# Designing a Minibinder Against a DUF1844 Domain-Containing Protein

The target was a DUF1844 domain-containing protein.

Target sequence: MVTESIIEDEHFKLLTFLIVSARGCVDEPPLYGPLRLIDAAEKLIELMDKMGKADERLKEIMKTIHERKFSVVRDEKEFINLLDELVLKVSKIIKEAQSTK

Starting binder sequence: MTLEDVLERLKNGDLTYETFKLLLKYAERDLAEAEADPEASQETIDQYHEYIVEAKKFIYILERNGGELTPINQEIANIQLFN

In silico complex, binder last:
């Protein structure tokens, strides 16, 4: 089916992360599910960037996740604030795209 | 004992409550040292945070499952810690 490089393929790595995270969340602390989802978002934006499909707004989201995701083990309120902020950032992108129609 | 010694034990299949507690202890110690060191890289600091995240997770799981990881959670541990 695939060459020896399947385990080095970046899409396969994201696929593995998603499957393993989905099963892991069943037994993990409640906030680890959200953590895994924004980890996946960060990995996805990185892949989009390598393909020339990430603008400055997406790179800002990636940077914000990277810098603040570890608040999940230090300050749960800060982590929830991060999640709220990420929702607002995505909402703004969607609204801006709708305005240019 | 060092963080590297603990990681080697985990890699060799010693996925026990005691070993994950040691992972947490030494990752927190090394993180504190790295955060105080102006020459420590952000990549190194991030790696210690990842170890802390994983250690706390597996400690939580072990505490809720009578001190044992199921075979599937053993596979997850190997993938998440070493891939």
């Amino acid at each position: 089916m695939v060459t020896e490089s399947i385990i080095e393929d970046e899409h396969f790595k994201l696929l593995t992360f998603l499957i393993v995270s989905a099963r892991g969340c069943v037994d993990e602390p409640p906030l680890y599910g959200p953590l895994r989802l924004i980890d996946a978002a960060e990995k996805l934006i990185e892949l989009m960037d390598k393909m020339g499909k990430a603008d400055e707004r997406l790179k800002e989201i990636m940077k914000t996740i990277h810098e603040r995701k570890f608040s999940v083990v230090r300050d749960e309120k800060e982590f929830i604030n991060l999640l709220d902020e990420l929702v607002l950032k995505v909402s703004k992108i969607i609204k801006e795209a709708q305005s240019t129609k | 004992m060092t963080l590297e010694d603990v990681l080697e034990r985990l890699k060799n299949g010693d996925l026990t409550y005691e070993t994950f507690k040691l992972l947490l202890k030494y990752a927190e110690r090394d993180l504190a040292e790295a955060e105080a060191d102006p020459e420590a890289s952000q990549e190194t600091i991030d790696q210690y945070h990842e170890y802390i995240v994983e250690a706390k997770k597996f400690i939580y799981i072990l505490e809720r499952n009578g001190g044992e990881l199921t075979p599937i959670n053993q596979e997850i541990a190997n993938i998440q810690l070493f891939n």

All structures were computed, and every reported change in binding reflects a prediction of that variant's interface rather than a measurement.

## The edges of the interface

In the first trial, Glu54Met was predicted to be neutral as far as binding the target went. Glu54, on helix 3 of the binder, had formed a salt bridge with the target's Arg36, whereas the uncharged methionine found no lasting partner. The binder's Ile79 and Gln80 also came away from the target's Val20. These contacts seemed dispensable at this stage, but with nothing gained, the starting design was kept.

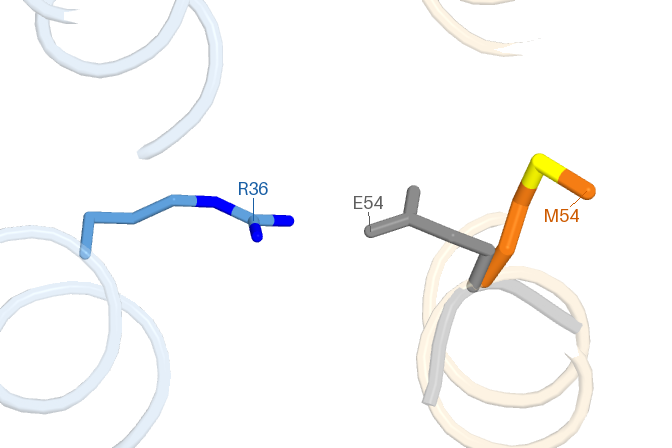
Glu54Met beside the target's Arg36, with the old side chain in gray, the new one in orange and the target in blue. Only one of the repeated predictions is pictured each time, with dashes for its possible hydrogen bonds; some don't hold up in repeat predictions, and the text doesn't count them.

Leu31Phe, on binder helix 2, was computed to be neutral for binding. Leucine had only grazed the target's Arg74, and the larger ring rested against it. Elsewhere, the binder's Tyr60 reached the target's Asp27, but its His49 left the target's Arg74, and its Glu54 and Lys57 lost their salt bridges. Gains and losses may have cancelled, and the change was dropped.

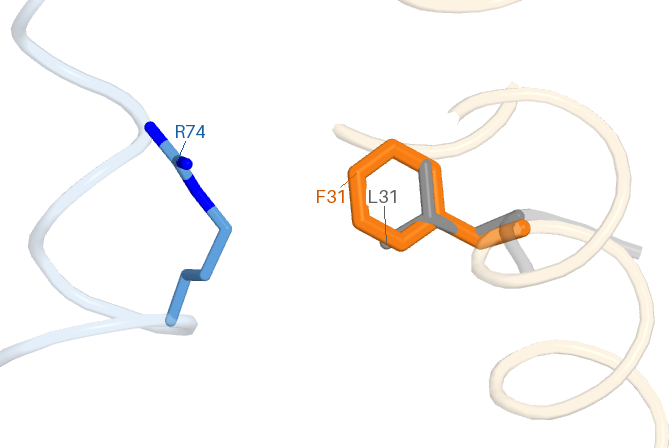
Leu31Phe near the target's Arg74, with the old binder superimposed on the new pose.

With Tyr60Ile and Ile72Tyr adopted together, the target was expected to be held more weakly. Tyr60, on binder helix 3, had lain against the target's loop residues Glu28 and Pro29, and Ile72, on helix 4, against the target's Arg23. The variant could not be placed reliably on the target, so its contacts offered no explanation. Neither change could be blamed alone, and both were discarded.

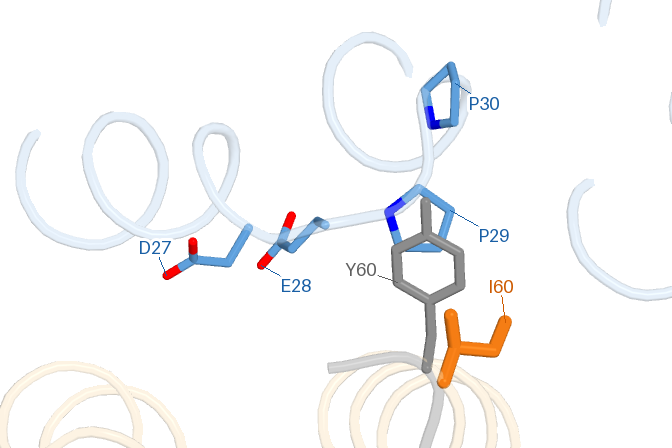
Tyr60Ile beside the target's Asp27, Glu28, Pro29 and Pro30.

Carrying Gln80Arg, the modelled complex appeared about as stable as that of the best design so far. On binder helix 4, glutamine had touched the target's Val20. Arginine instead lay against the target's Phe17 and Arg36 and hydrogen-bonded to its Ser21. This brought two positive charges together, which may have offset the new contacts, and the binder's His49 also lost the target's Arg74. Gln80 stayed.

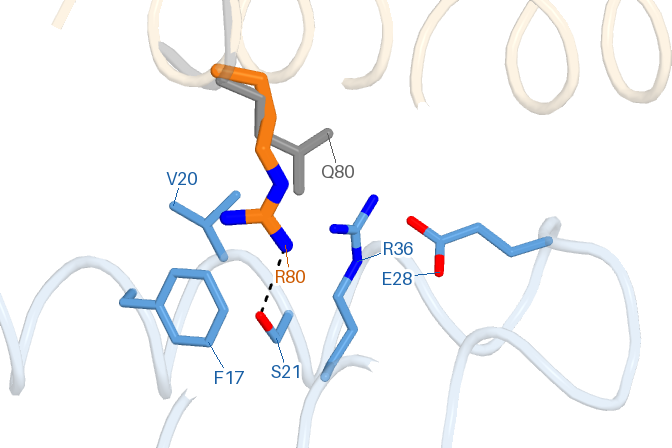
Gln80Arg among the target's Phe17, Val20, Ser21 and Arg36.

For Glu35Asp, the predicted binding verdict was neutral. Glu35, on binder helix 2, had made a salt bridge with the target's Arg74. Aspartate, with the same charge but one carbon less reach, made no persistent contact, and the binder's His49 left that arginine too. The bridge apparently contributed little, and the change was not kept.

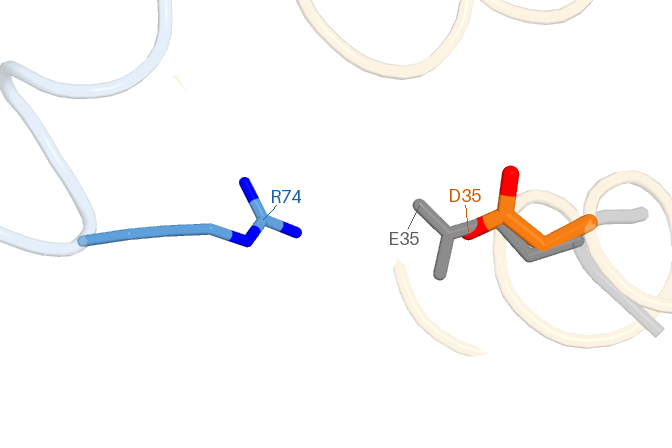
Glu35Asp near the target's Arg74.

## Helix 4 and the surface around the target's Val20

As far as predicted binding went, Ile79Phe was beneficial. Isoleucine, on binder helix 4, had reached only the target's Val20, while phenylalanine also covered its Thr16 and Phe17. The broad ring probably buried more of this largely nonpolar helical surface. The gain came even though the binder's Gln80 and His49 lost touch with the target's Val20 and Arg74, respectively. This variant became the best design so far.

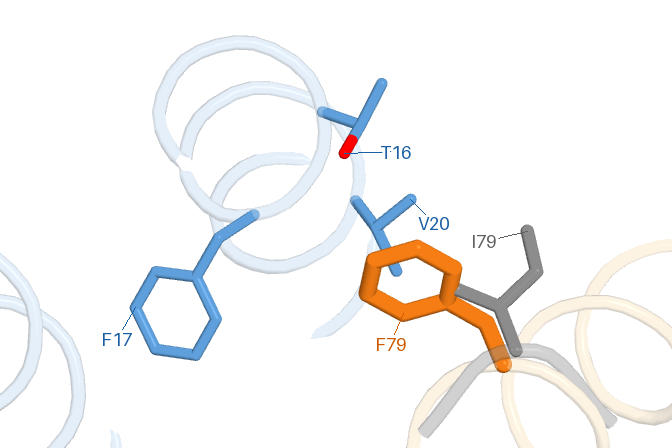
Ile79Phe beside the target's Thr16, Phe17 and Val20.

Gln74Asp together with Phe79Val was predicted to be strongly unfavorable for binding. Gln74, also on binder helix 4, had made no regular contact with the target, while Phe79 had spanned the patch just described. No dependable arrangement of the new complex emerged. Replacing the ring with a small valine was a plausible cause, but aspartate tends to destabilize helices, and the trial did not separate the two. Neither was retained.

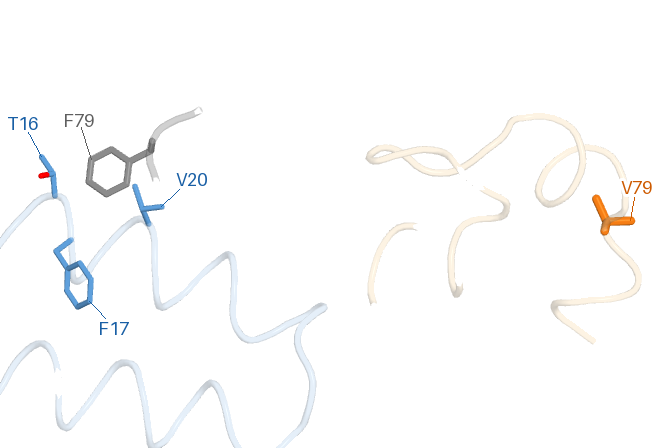
Phe79Val near the target's Thr16, Phe17 and Val20, with the variant superimposed on the earlier design's pose.

## The face around the target's His66, Phe70 and Arg74

Were Gln42Glu adopted, the target was expected to be held about equally tightly. Glutamine, early in binder helix 3, had no consistent partner, and glutamate merely brushed the target's His66. The position seemed too peripheral for the added charge to matter, and Gln42 remained.

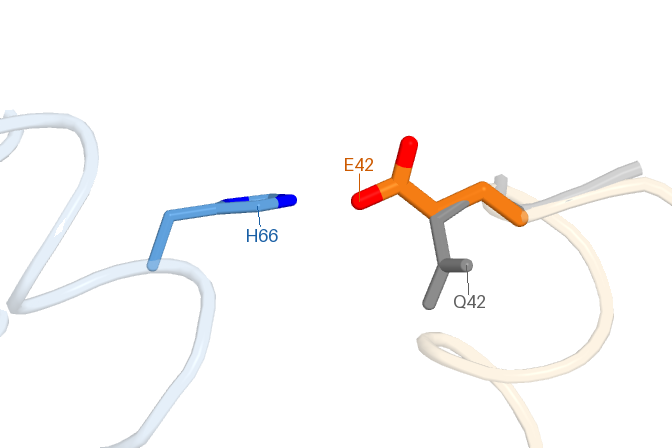
Gln42Glu near the target's His66.

With Asp46Gln, the computed complex looked as stable as that of the best design so far. The binder's Asp46, on helix 3, had hydrogen-bonded to the target's His66 and rested on its Phe70. Glutamine did both and added packing against the histidine, while the binder's Glu50 no longer sat near the like-charged Asp39 of the target. These adjustments brought no evident benefit, and the change was set aside.

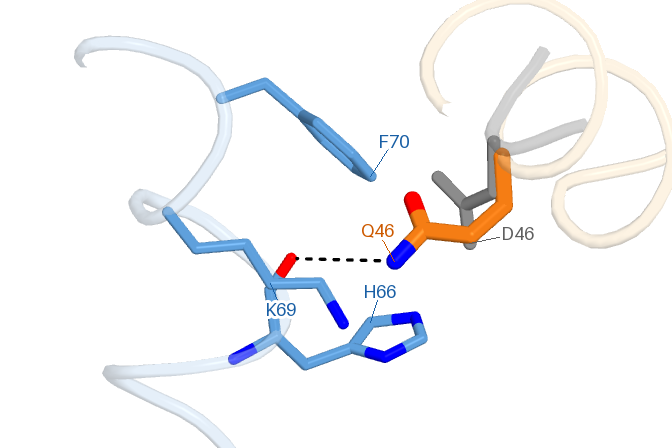
Asp46Gln beside the target's His66, Lys69 and Phe70.

The predicted verdict on Asp46Asn was also neutral. Asparagine preserved the hydrogen bond to the target's His66 and the contact with its Phe70, and the binder's His49 gained packing and a hydrogen bond with the target's Arg74. Together, the two substitutions suggested that binder position 46 could do its job without a negative charge. Asp46 was kept.

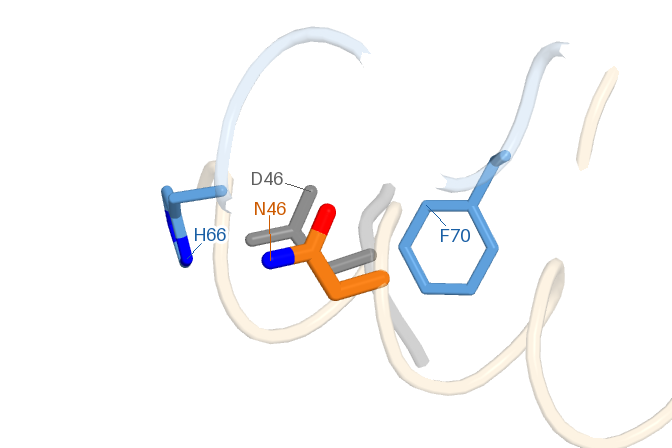
Asp46Asn beside the target's His66 and Phe70.

In terms of modelled binding, Glu50Gly was neutral. Glu50, on binder helix 3, had leaned on the target's Phe70 and formed a salt bridge with its Lys69, but had also been close to its negative Asp39. Glycine gave up both attraction and repulsion, which may have balanced out, and scarcely reached the ring. It was not carried forward.

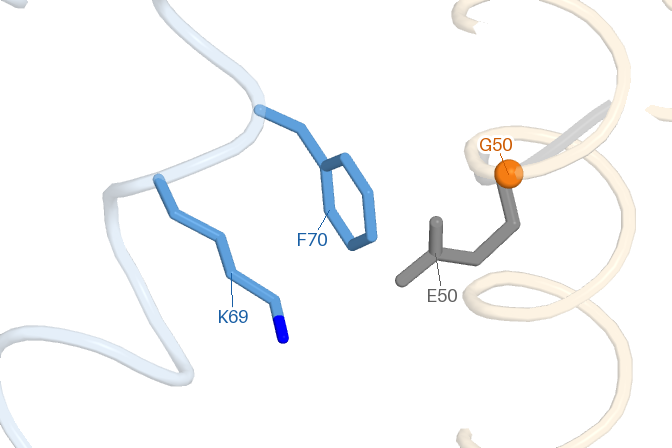
Glu50Gly near the target's Lys69 and Phe70.

Glu50Ala was likewise predicted to be neutral for binding. Alanine's methyl group maintained the contact with the target's Phe70 without either charged interaction. This supported the idea that the glutamate's charge offered little net advantage between a positive and a negative neighbor. The binder retained Glu50.

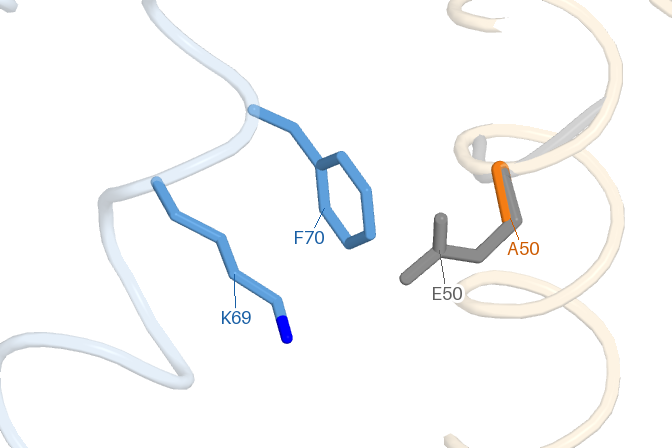
Glu50Ala near the target's Lys69 and Phe70.

With His49Asn adopted, the target was expected to be held more tightly. In the best design so far, this helix 3 histidine had contacted only the target's Phe70. Asparagine kept that contact and added a hydrogen bond to the target's Arg74. Its compact amide, a good acceptor for arginine, may have fitted the site better. The bond alone was probably not the whole reason, since histidine had made one in the Asp46Asn variant without benefit. Asn49 was carried forward with Phe79.

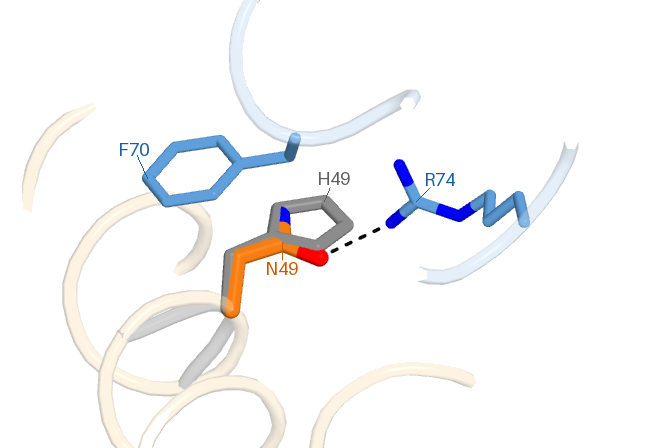
His49Asn beside the target's Phe70 and Arg74.

Carrying Leu31Ile, the predicted complex appeared as stable as that of the updated design. Both isomers only skimmed the target's Arg74 from binder helix 2, so this position again seemed marginal. The salt bridge between the binder's Glu50 and the target's Lys69 disappeared at no apparent cost. Leu31 stayed.

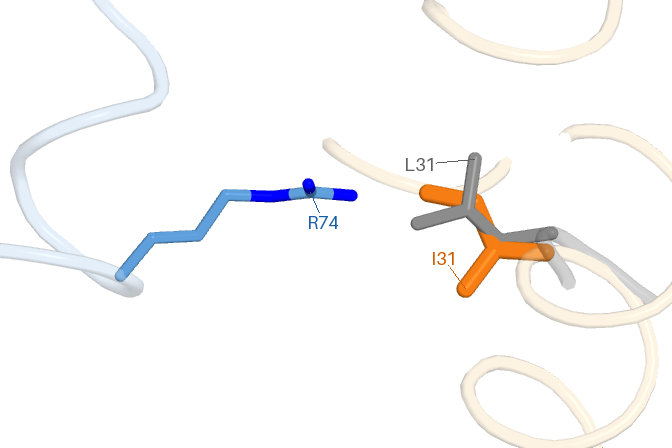
Leu31Ile near the target's Arg74.

## The region from the target's Asp27 to Tyr32

For Tyr60Arg, the computed binding verdict was neutral. The binder's tyrosine had covered the target's Glu28 and Pro29, while arginine touched only the proline and made no salt bridge to the nearby acids. The binder's Ile61 picked up the target's Glu28, perhaps compensating, although its Asp46 left the target's Phe70 and its Val53 lost a backbone hydrogen bond to the target's Tyr32. Tyr60 was retained.

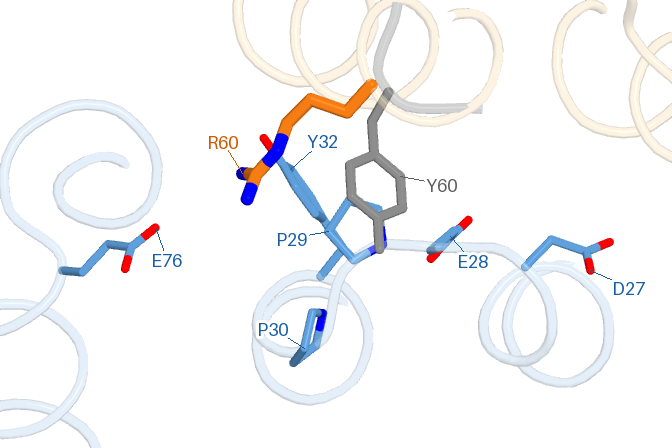
Tyr60Arg near the target's Asp27, Glu28, Pro29 and Tyr32.

As far as binding went, Lys57Val combined with Asn73Gln was predicted to be highly beneficial. Lys57, on binder helix 3, had lain against the target's Glu28 and Tyr32, making a salt bridge with the former but approaching the target's positive Arg36. Valine kept both packing contacts without the charge. On helix 4, Gln73 hydrogen-bonded to the target's Asp27, as asparagine had.

Other binder residues gained contacts with the target: Ile52 met Val73, Val53 met Leu35, and Gln80 hydrogen-bonded to Ser21. The binder's Glu50 salt bridge and Val53 backbone hydrogen bond were lost. Less repulsion and closer nonpolar packing could explain the large gain, though neither change was tested alone. Both joined the best design so far.

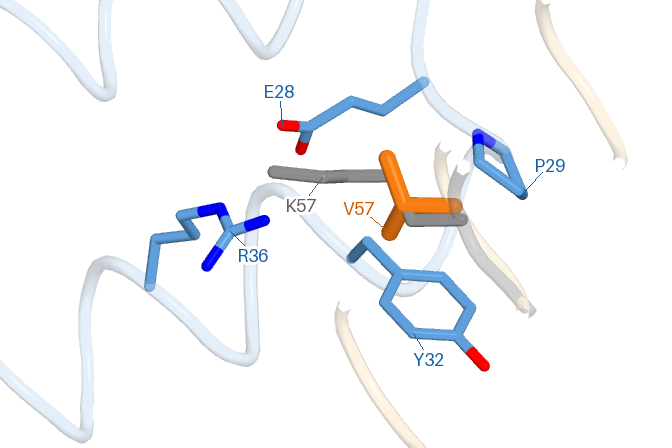
Lys57Val among the target's Glu28, Pro29, Tyr32 and Arg36.

Ile61Lys was computed to be unfavorable for binding. Isoleucine, on binder helix 3, had rested on the target's Asp27. Lysine lay against both that residue and the target's Glu28, forming salt bridges with them, and the binder's Tyr60 also reached the aspartate. However, the binder's Gln80 lost its hydrogen bond to the target's Ser21 and its packing against the target's Arg36. Exposed salt bridges compete with water and may not have repaid those losses. Ile61 remained.

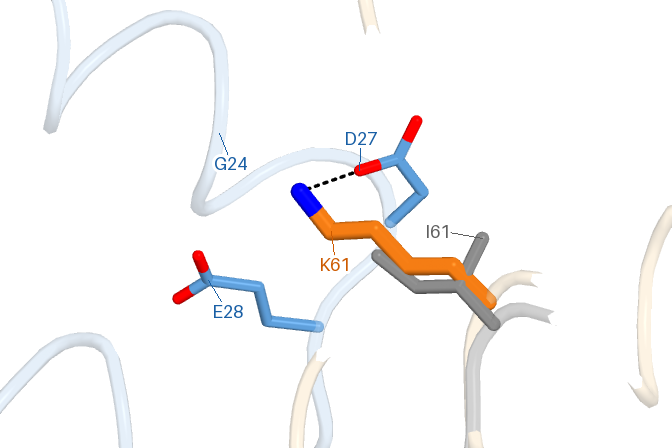
Ile61Lys beside the target's Gly24, Asp27 and Glu28.

## Around the target's Phe17 and Arg36

Were Glu54Ala and Phe79Tyr adopted, the target was expected to be held more weakly. Alanine removed the binder's salt bridge to the target's Arg36. Tyrosine still covered the target's Thr16, Phe17 and Val20, adding hydrogen bonds to the threonine and the phenylalanine's backbone. The binder's Gln80 lost the target's Ser21 and traded packing on the target's Arg36 for a hydrogen bond. The missing bridge or the cost of burying a hydroxyl could have been responsible, and both changes were rejected.

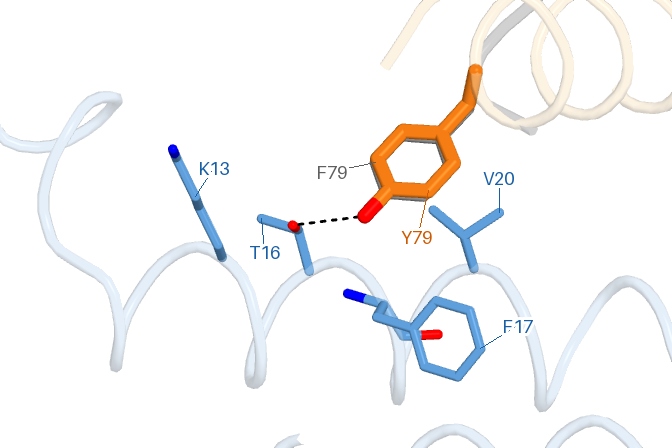
Phe79Tyr beside the target's Lys13, Thr16, Phe17 and Val20.

Carrying Glu54Gln, the modelled complex appeared less stable than that of the best design so far. The salt bridge to the target's Arg36 became a hydrogen bond, and the binder's Gln80 again lost its contacts with the target's Ser21 and Arg36. Since Glu54Met had been tolerated in the starting design, any need for this charge probably depended on the surroundings, which now included Val57 in place of the binder's lysine. Glu54 was kept.

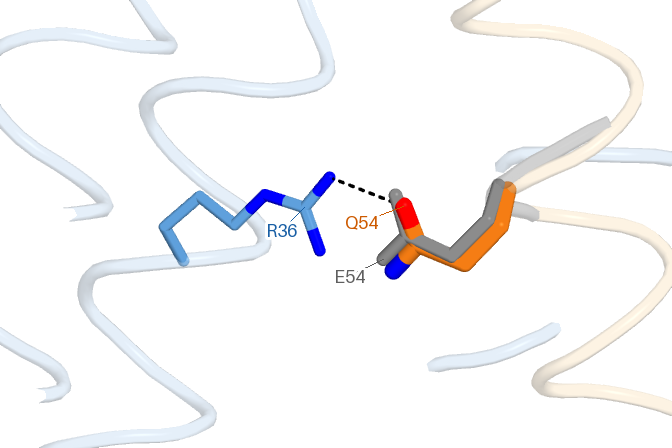
Glu54Gln beside the target's Arg36.

## The interface as a whole

The best design overall carried His49Asn, Lys57Val, Asn73Gln and Ile79Phe. It was predicted to bind far better than the starting design, and its interface was modelled with confidence.

Final binder sequence: MTLEDVLERLKNGDLTYETFKLLLKYAERDLAEAEADPEASQETIDQYNEYIVEAKVFIYILERNGGELTPIQQEIANFQLFN

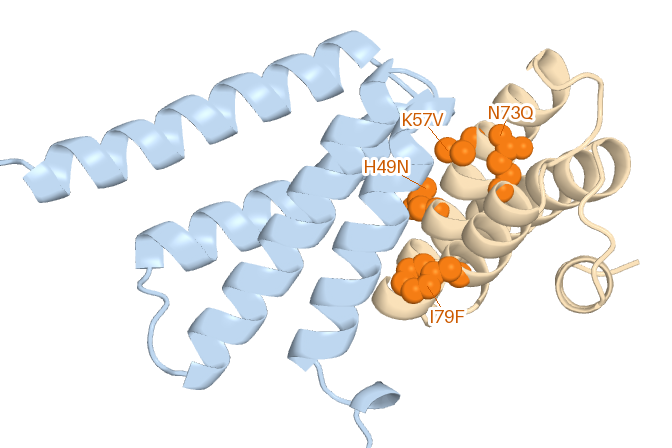
The final complex, with the target in pale blue, the binder in pale orange and the side chains that differ from the start as orange spheres.

The predictions favored a binder that gripped this target with helices 3 and 4. On helix 4, they favored phenylalanine at position 79 over the target's Thr16, Phe17 and Val20, with the binder's Ile72 and Ile76 packing further along the same target helix. On helix 3, the preferred design placed nonpolar Ile52, Val53 and Val57 against a surface that included the target's Tyr32, Leu35, Phe70 and Val73.

Around that packing, the predictions favored a small amide at binder position 49 for the target's Arg74 and, in the final setting, an acid at 54 for its Arg36. Glutamines at binder positions 73 and 80 supplied hydrogen bonds to the target's Asp27 and Ser21, although the binder's Gln73 and Val57 were supported only as a pair. The changes tried at binder positions 31, 35, 42, 46 and 50 mattered little.

The predictions argued against lysine at binder position 61, against removing the charge at 54 from the final design, and against the paired changes that replaced Phe79, or Tyr60 and Ile72. Extra salt bridges and hydrogen bonds were no guarantee of better predicted binding, especially when contacts elsewhere were lost.